Client: My target is a SnoaL-like protein. The site lies mostly on beta strands, where aromatic and aliphatic side chains sit among charged ones. How does a helical minibinder cover the greasy parts while accommodating the charges?

The target sequence is: MTGMTVVLNELLNERDTPVEEVMARHFVPAYRQRTDGTWADWAEVARNLTRIRTAIRSVRIEMLDELTDGRAYADRHVLTVEMADGTSQVRESYVFGSRAEDGRFERLEEVTLVTSTDGSR

The starting binder, 69 residues long, is: MSLEEARRRLEELRRVQRELERFAERLAEFGPRAYNWGLREVESYQREIDELEEIIRRAEREVEEERRR

This is the structural model for those sequences.
Amino acid sequence: MTGMTVVLNELLNERDTPVEEVMARHFVPAYRQRTDGTWADWAEVARNLTRIRTAIRSVRIEMLDELTDGRAYADRHVLTVEMADGTSQVRESYVFGSRAEDGRFERLEEVTLVTSTDGSR
Amino acid sequence: MSLEEARRRLEELRRVQRELERFAERLAEFGPRAYNWGLREVESYQREIDELEEIIRRAEREVEEERRR
């Protein structure tokens, strides 16, 4: 069962591996994700992550809380994002969801908040 | 902070707080400690929300007073 910090690093920092390949390792084909009230399926998430990779230069990941109980999953983490345009932001995320029996995520629901922006970073 | 920036931030924090209330209810599946963690996160934004509401109210009163002159 792969931890979220590893998954996020593969999705956002390890750019030599296509997003779809990373997603196939960690998310089931029927995966659905809710982000700030909007649902997306596997293909939509892959397209969004591909676009996000072009907008960022690098991300530092801090896992603040992480809970697992059977297939149920939850976490709180912070991303410090250096954007490709030279700006930076700090994002806090709260995640809840579940894993399938094989350990891949089947559903994640996420709330995000930009807590800092800096045009000089 | 401009009035427009304050309004945008207030809407964002209210959204986060609403979503976290939903998450706290689901965190109860992990037991009361996880539920209480969720509730603490909801509360953690309340002070900033209250401060932004006051900033906005003051700015709106000032505009209304100038219009009446």

Consultant: It has to balance packing against the cost of stripping water from polar groups. None of these binders has been made or assayed, so all structures and binding effects are predictions.

Client: The first design puts p.Leu13Phe and p.Phe23Glu into the binder's first helix. Leu13 rests on target Leu113, and Phe23 on target Tyr94 and Val95.

Consultant: The modelled interface deteriorates, and the binder has no reliable placement. A carboxylate probably suits that hydrophobic patch poorly, though the bulkier residue 13 could also contribute. The start remains the working design.

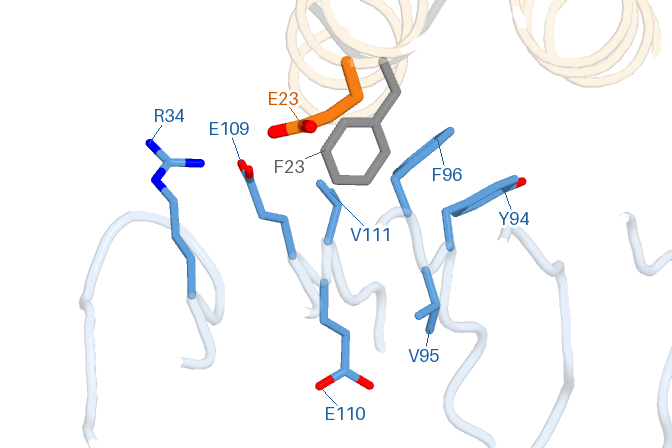
Binder p.Phe23Glu near target Tyr94, Val95 and Phe96, with the old side chain gray, the new orange and target residues blue. Dashes in these pictures mark polar contacts in a single prediction; the description keeps to bonds found in a majority of the models.

Client: What about p.Arg22Glu with p.Phe30Val? Binder Arg22 sits near the like-charged target Arg34, while Phe30 nestles among target Leu67, Thr68, Asp69, Ala72, Tyr73, Ala74 and Phe96.

Consultant: This pair makes the modelled interface deteriorate, leaving the docking uncertain. Valine is probably too small to replace that ring, but its effect cannot be separated from the charge reversal.

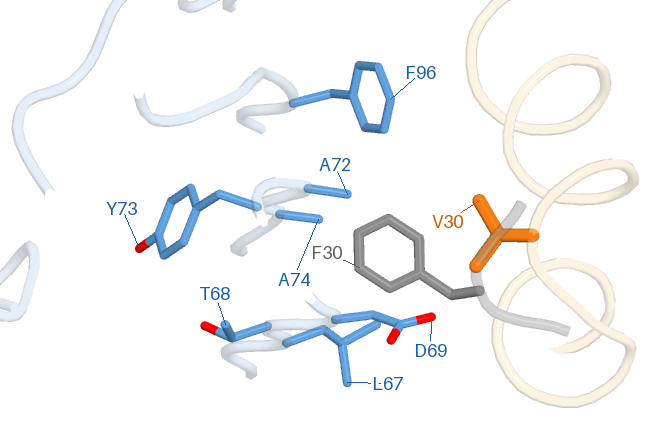
Binder p.Phe30Val, overlaid on the earlier pose, near target Leu67, Tyr73 and Phe96.

Client: And p.Arg26Leu? This arginine lies against target Phe96 and forms a salt bridge with target Glu109, close to target Arg107.

Consultant: The modelled interface is about the same, so the mutation is not kept. Leucine still covers target Phe96. Losing an attraction and a repulsion together may roughly cancel out.

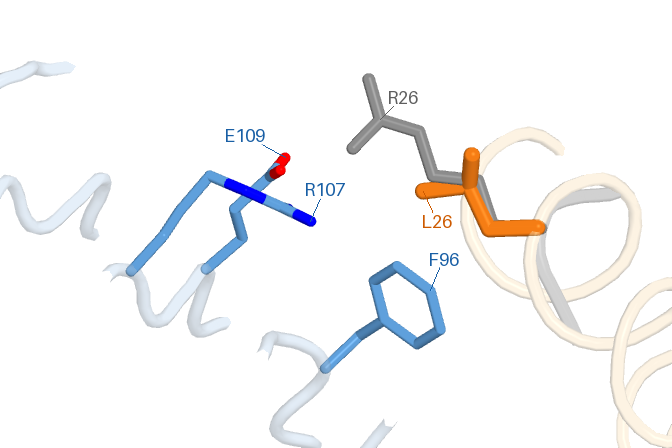
Binder p.Arg26Leu beside target Phe96, Arg107 and Glu109.

Client: What does p.Phe23Trp do, at the ring lying on target Tyr94 and Val95?

Consultant: The modelled interface improves, and this becomes the working design. Tryptophan keeps both contacts, reaches target Phe96 and hydrogen-bonds to the backbone of target Val95. The likely advantage is that indole offers a broader face and an NH donor, which phenylalanine lacks.

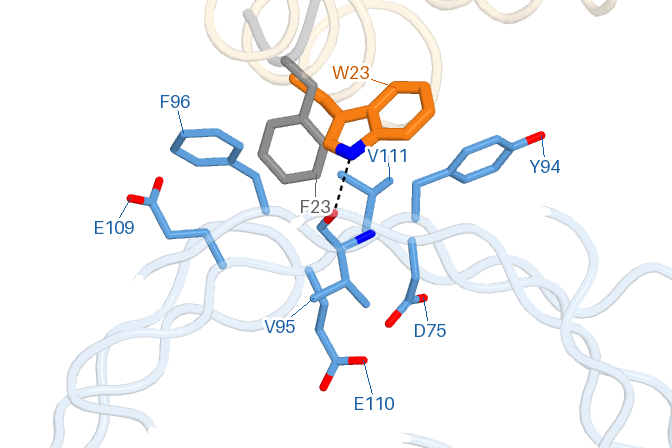
Binder p.Phe23Trp against target Tyr94, Val95 and Phe96.

Client: How about p.Leu20Tyr, one helical turn away? The leucine touches target Tyr94.

Consultant: The modelled interface deteriorates sharply, and no trustworthy pose emerges. I infer that the space beside target Tyr94 accepts leucine but not a longer, rigid ring with a polar tip.

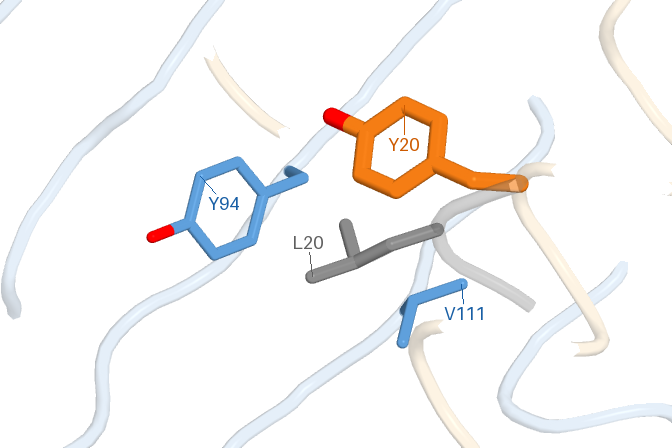
Binder p.Leu20Tyr near target Tyr94 and Val111.

Client: Consider p.Arg9Leu with p.Arg22Glu. Binder Arg9 hydrogen-bonds to the backbone of target Val114; Arg22 now leans on target Arg34 and pairs with target Glu109.

Consultant: Here the modelled interface deteriorates. Leu9 only grazes target Leu113, Glu22 finds no lasting partner, and binder Trp23 loses its backbone hydrogen bond. The lost polar contacts may outweigh gains elsewhere, although neither mutation can be blamed alone.

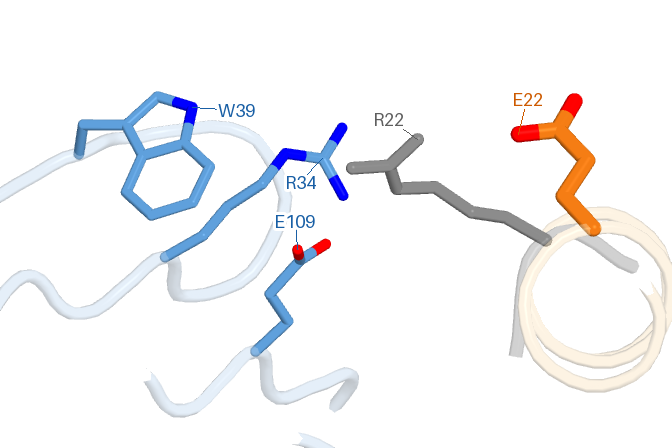
Binder p.Arg22Glu near target Arg34, Trp39 and Glu109.

Client: What of p.Arg15Asp with p.Trp23Ile? Arg15 forms a salt bridge with target Asp36, in a loop, and bonds to the backbone of target Thr112. Trp23 spans target Tyr94 to Phe96.

Consultant: There is a large deterioration in the modelled interface, with no dependable docking. Aspartate would face another acid, and isoleucine offers neither the indole's surface nor its donor. Either could be costly.

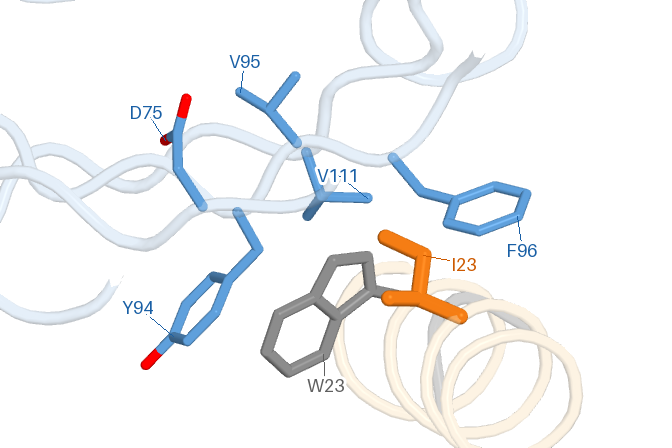
Binder p.Trp23Ile near target Tyr94, Val95 and Phe96.

Client: Next comes p.Arg22Asn with p.Trp37Leu. Arg22 contacts target Arg34 and Glu109, while Trp37, on the binder's second helix, lies against target Asp65, Leu67 and Arg76.

Consultant: The modelled interface improves, and both mutations join the working design. Asn22 just brushes target Phe96, and Leu37 touches target Asp65. Binder Trp23 now reaches target Arg76, although binder Arg26 loses its salt bridge. Less repulsion near target Arg34, or less bulk at binder position 37, may let the helices settle better.

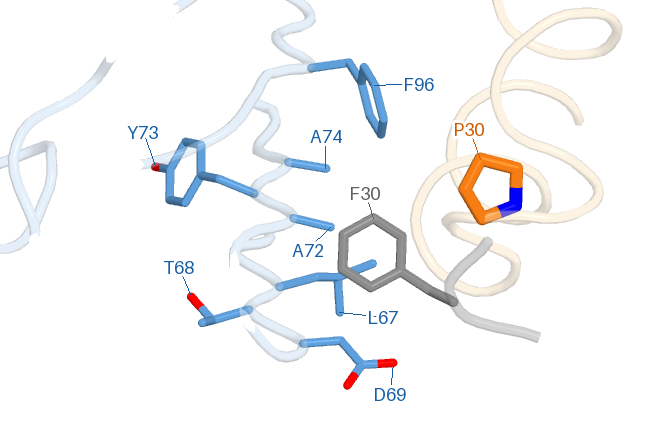
Binder p.Phe30Pro, overlaid on the earlier pose, near target Leu67, Tyr73 and Phe96.

Client: Before building on that pair, take the design that precedes it, made while the working design carries only p.Phe23Trp: p.Glu19His with p.Phe30Pro. Glu19 pairs with target Arg34 and touches target Val111, and Phe30 covers the patch around target Ala72.

Consultant: The modelled interface deteriorates severely, without a credible pose. Proline probably disturbs the helix as well as removing the ring, and histidine gives up the negative charge. Neither is kept, so p.Arg22Asn and p.Trp37Leu are added to a binder that retains Glu19 and Phe30.

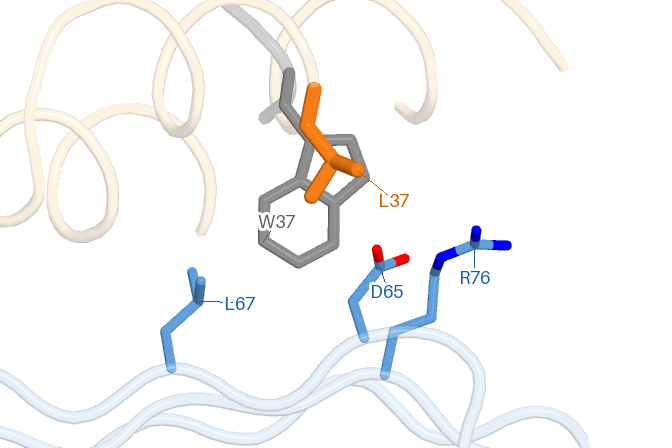
Binder p.Trp37Leu beside target Asp65, Leu67 and Arg76.

Client: With Asn22 and Leu37 in place, what about p.Arg26Lys with p.Glu29Arg? Arg26 rests on target Phe96 near target Arg107, and Glu29 hardly reaches target Asp69.

Consultant: Together they improve the modelled interface, and both are carried forward. Lys26 keeps the ring contact and restores the salt bridge to target Glu109, while Arg29 lies on target Ala72 and Phe96. Long basic side chains plausibly suit this region because their carbon stems cover hydrophobic surface while their tips complement nearby acids.

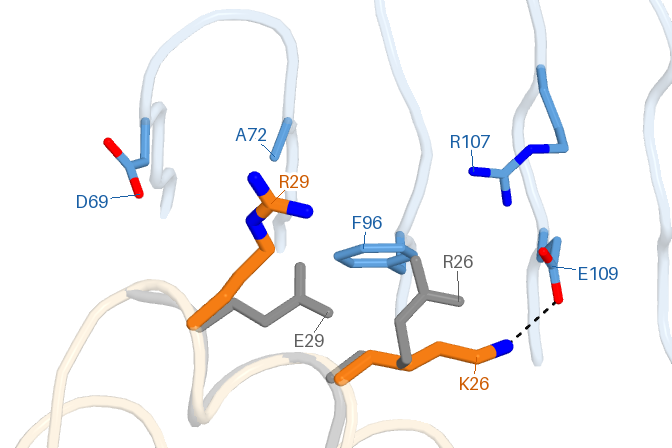
Binder p.Arg26Lys and p.Glu29Arg near target Asp69, Ala72, Phe96 and Glu109.

Client: And p.Ser44Arg with p.Asp50Glu? Neither second-helix residue has a persistent target contact.

Consultant: The modelled interface holds level, and the working design stands. Arg44 pairs with target Glu92 and hydrogen-bonds to target Tyr94, but binder Tyr45 loses its own bond to that tyrosine, which suggests an even trade. Glu50 stays unengaged.

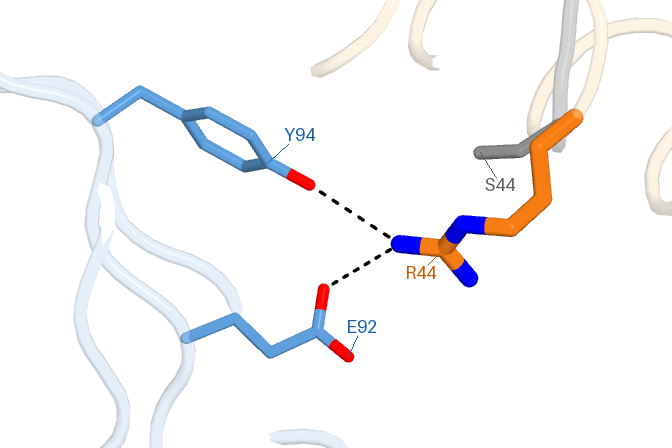
Binder p.Ser44Arg beside target Glu92 and Tyr94.

Client: What happens with p.Arg9Tyr and p.Phe30Tyr? Arg9 holds the backbone of target Val114, and Phe30 sits between target Leu67, Ala74, Phe96 and their neighbours.

Consultant: The modelled interface deteriorates. Tyr30 hydrogen-bonds to the backbone of target Ala72, Tyr73 and Ala74 but leaves target Phe96. Tyr9 loses the backbone bond, and binder Lys26 its salt bridge. The new bonds may not repay the cost of burying a hydroxyl, or losing Arg9 may dominate.

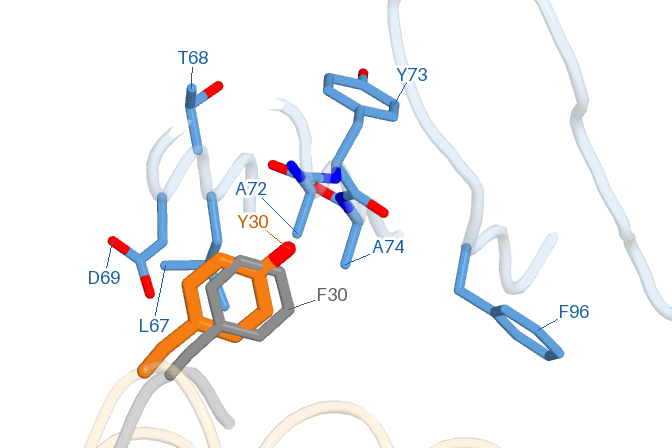
Binder p.Phe30Tyr among target Ala72, Tyr73, Ala74 and Phe96.

Client: Suppose p.Ser44Arg comes with p.Arg58Glu, both at positions lacking a stable target partner.

Consultant: Little changes in the modelled interface, and neither is kept. Arg44 again engages target Glu92 and Tyr94, apparently at the expense of binder Tyr45. Glu58 makes no lasting contact.

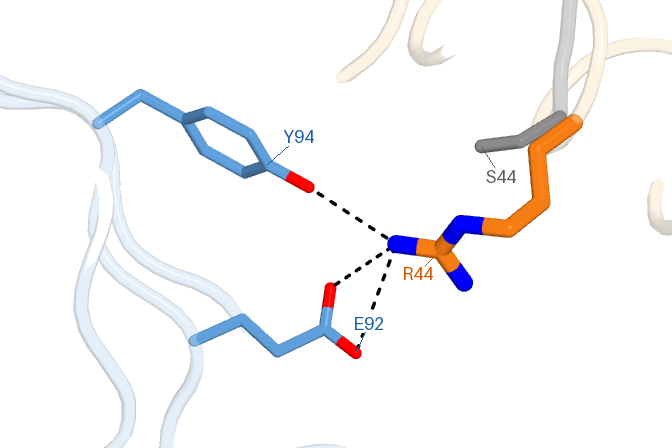
Binder p.Ser44Arg near target Glu92 and Tyr94.

Client: How does p.Ile56Val fare? This second-helix isoleucine has no regular contact with the target.

Consultant: It leaves the modelled interface essentially unchanged and is not adopted. Valine also stays clear of the target, so one methylene probably matters little here.

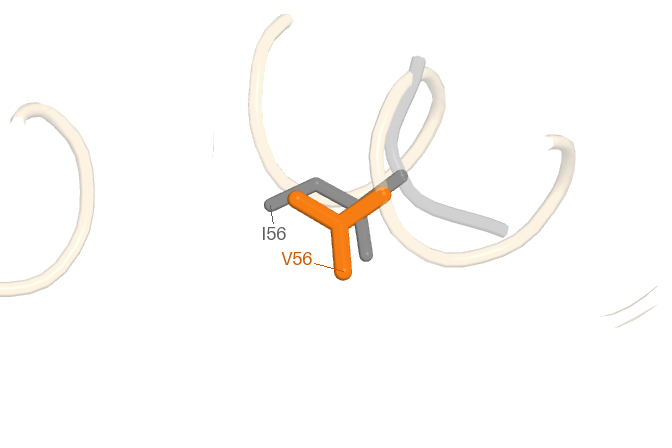
Binder p.Ile56Val, with no target residue close enough to draw.

Client: What about p.Glu43Ala with p.Ser44Arg? Neither original residue consistently touches the target.

Consultant: The modelled interface is comparable, so the working design stays. Ala43 finds no partner, and Arg44 makes the same links to target Glu92 and Tyr94. Binder Tyr45 again gives up its hydrogen bond, possibly offsetting them.

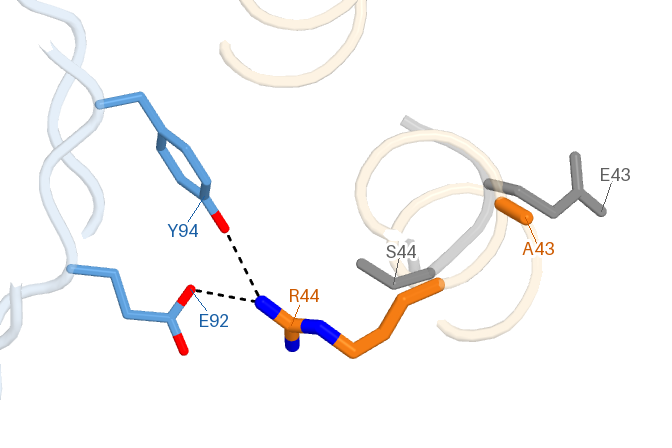
Binder p.Ser44Arg and p.Glu43Ala with target Glu92 and Tyr94.

Client: Take p.Val16Ala with p.Glu41Val. Val16 touches target Leu113. Glu41 forms a salt bridge with target Arg76 and a hydrogen bond with target Tyr94, close to target Glu92.

Consultant: The modelled interface holds steady, and neither is retained. Ala16 still meets target Leu113, and Val41 rests on target Arg76 and Tyr94. Relief from the neighbouring acid may compensate for the lost polar bonds.

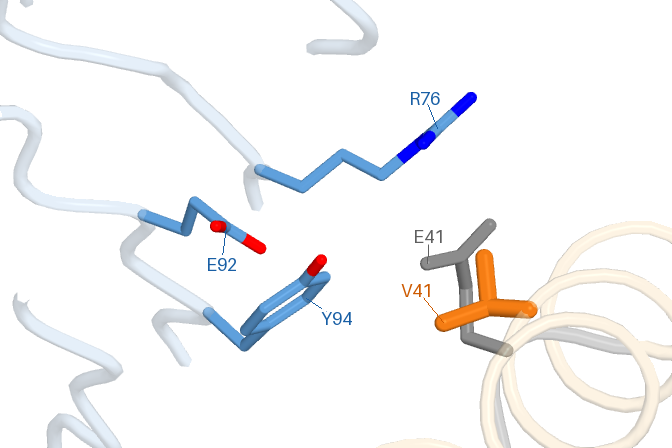
Binder p.Glu41Val beside target Arg76, Glu92 and Tyr94.

Client: And p.Lys26Arg with p.Glu41Ser? Lys26 contacts target Phe96 and Glu109, and Glu41 bonds to target Arg76 and Tyr94.

Consultant: No clear change appears in the modelled interface, so the working design stands. Arg26 keeps lysine's partners but approaches target Arg107, while Ser41 scarcely reaches the target. Binder Glu41 seems to contribute less overall than its contacts suggest.

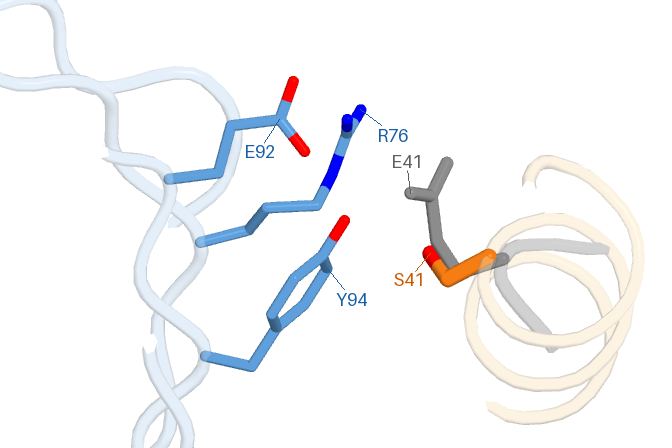
Binder p.Glu41Ser near target Arg76, Glu92 and Tyr94.

Client: What does p.Ser44Arg do alone, given that the serine has no steady partner?

Consultant: The modelled interface stays about level, and serine remains. Arg44 bonds to target Glu92 and Tyr94, while binder Tyr45 loses its bond to that tyrosine and binder Leu13 leaves target Leu113. This supports the idea that the arginine merely exchanges contacts.

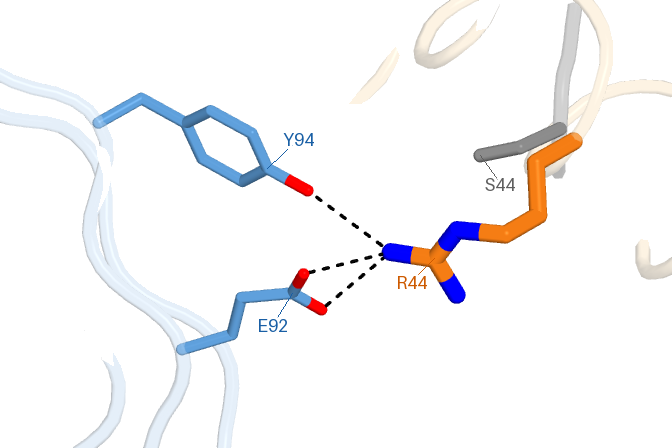
Binder p.Ser44Arg with target Glu92 and Tyr94.

Client: How about p.Trp23Phe with p.Lys26Arg? Trp23 lies on target Arg76, Tyr94 and Val95, bonding to the valine's backbone. Lys26 contacts target Phe96 and Glu109.

Consultant: The modelled interface deteriorates greatly. Phe23 shifts to target Phe96, Glu109, Glu110 and Val111, without the backbone bond. Arg26 keeps the salt bridge, but both it and binder Arg29 leave target Phe96. The earlier single mutation at position 23 makes losing the indole the likelier cause, though this pair does not isolate it.

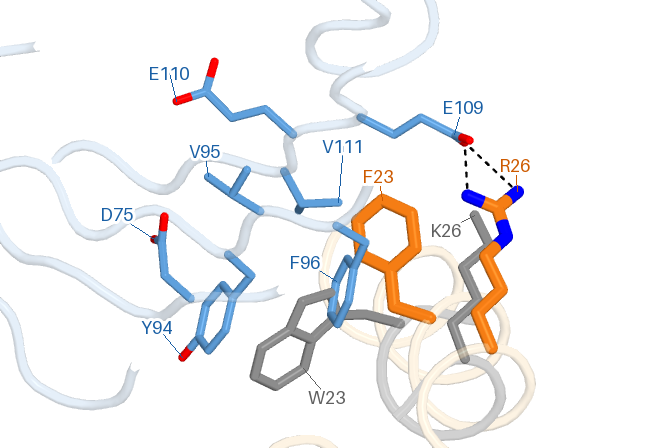
Binder p.Trp23Phe and p.Lys26Arg near target Tyr94, Val95, Phe96 and Glu109.

Client: Which design comes out best overall?

Consultant: The one carrying p.Arg22Asn, p.Phe23Trp, p.Arg26Lys, p.Glu29Arg and p.Trp37Leu, whose modelled interface is confidently placed and greatly improved over the start.

Its sequence is: MSLEEARRRLEELRRVQRELENWAEKLARFGPRAYNLGLREVESYQREIDELEEIIRRAEREVEEERRR

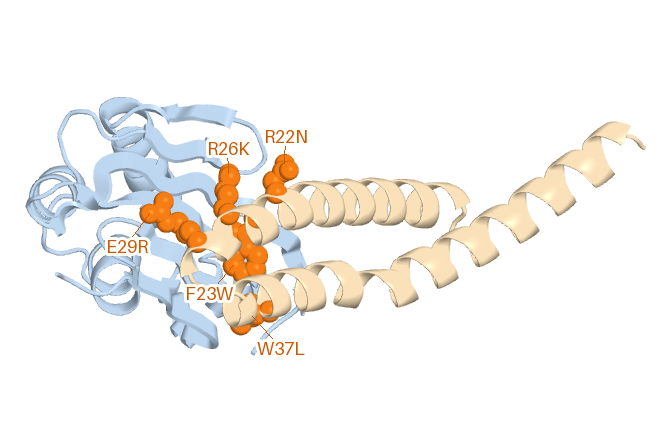
The final complex, with the target pale blue, the binder pale orange and side chains that differ from the start as orange spheres.

Client: So what does this target want from a binder?

Consultant: The predictions favor a hydrophobic core on the binder's first helix: a compact Leu20 against target Tyr94, Trp23 bonding to the backbone of target Val95, and Phe30 on the patch around target Ala72. Single mutations support the first two, whereas the case for Phe30 rests on paired changes.

Around that core, the favored design keeps binder Arg9 bonded to the backbone of target Val114, Arg15 paired with target Asp36, and Glu19 with target Arg34. Basic Lys26 and Arg29 over target Phe96 are favored as a pair, as are neutral Asn22 and the smaller Leu37. Binder positions 16, 41 and 44 tolerate the substitutions tried, and an extra salt bridge from position 44 brings no predicted gain in binding.

The predictions argue against tyrosine at binder position 20, giving up the indole at 23, and combinations that replace Phe30 or strip away the polar anchors at 9, 15 and 19.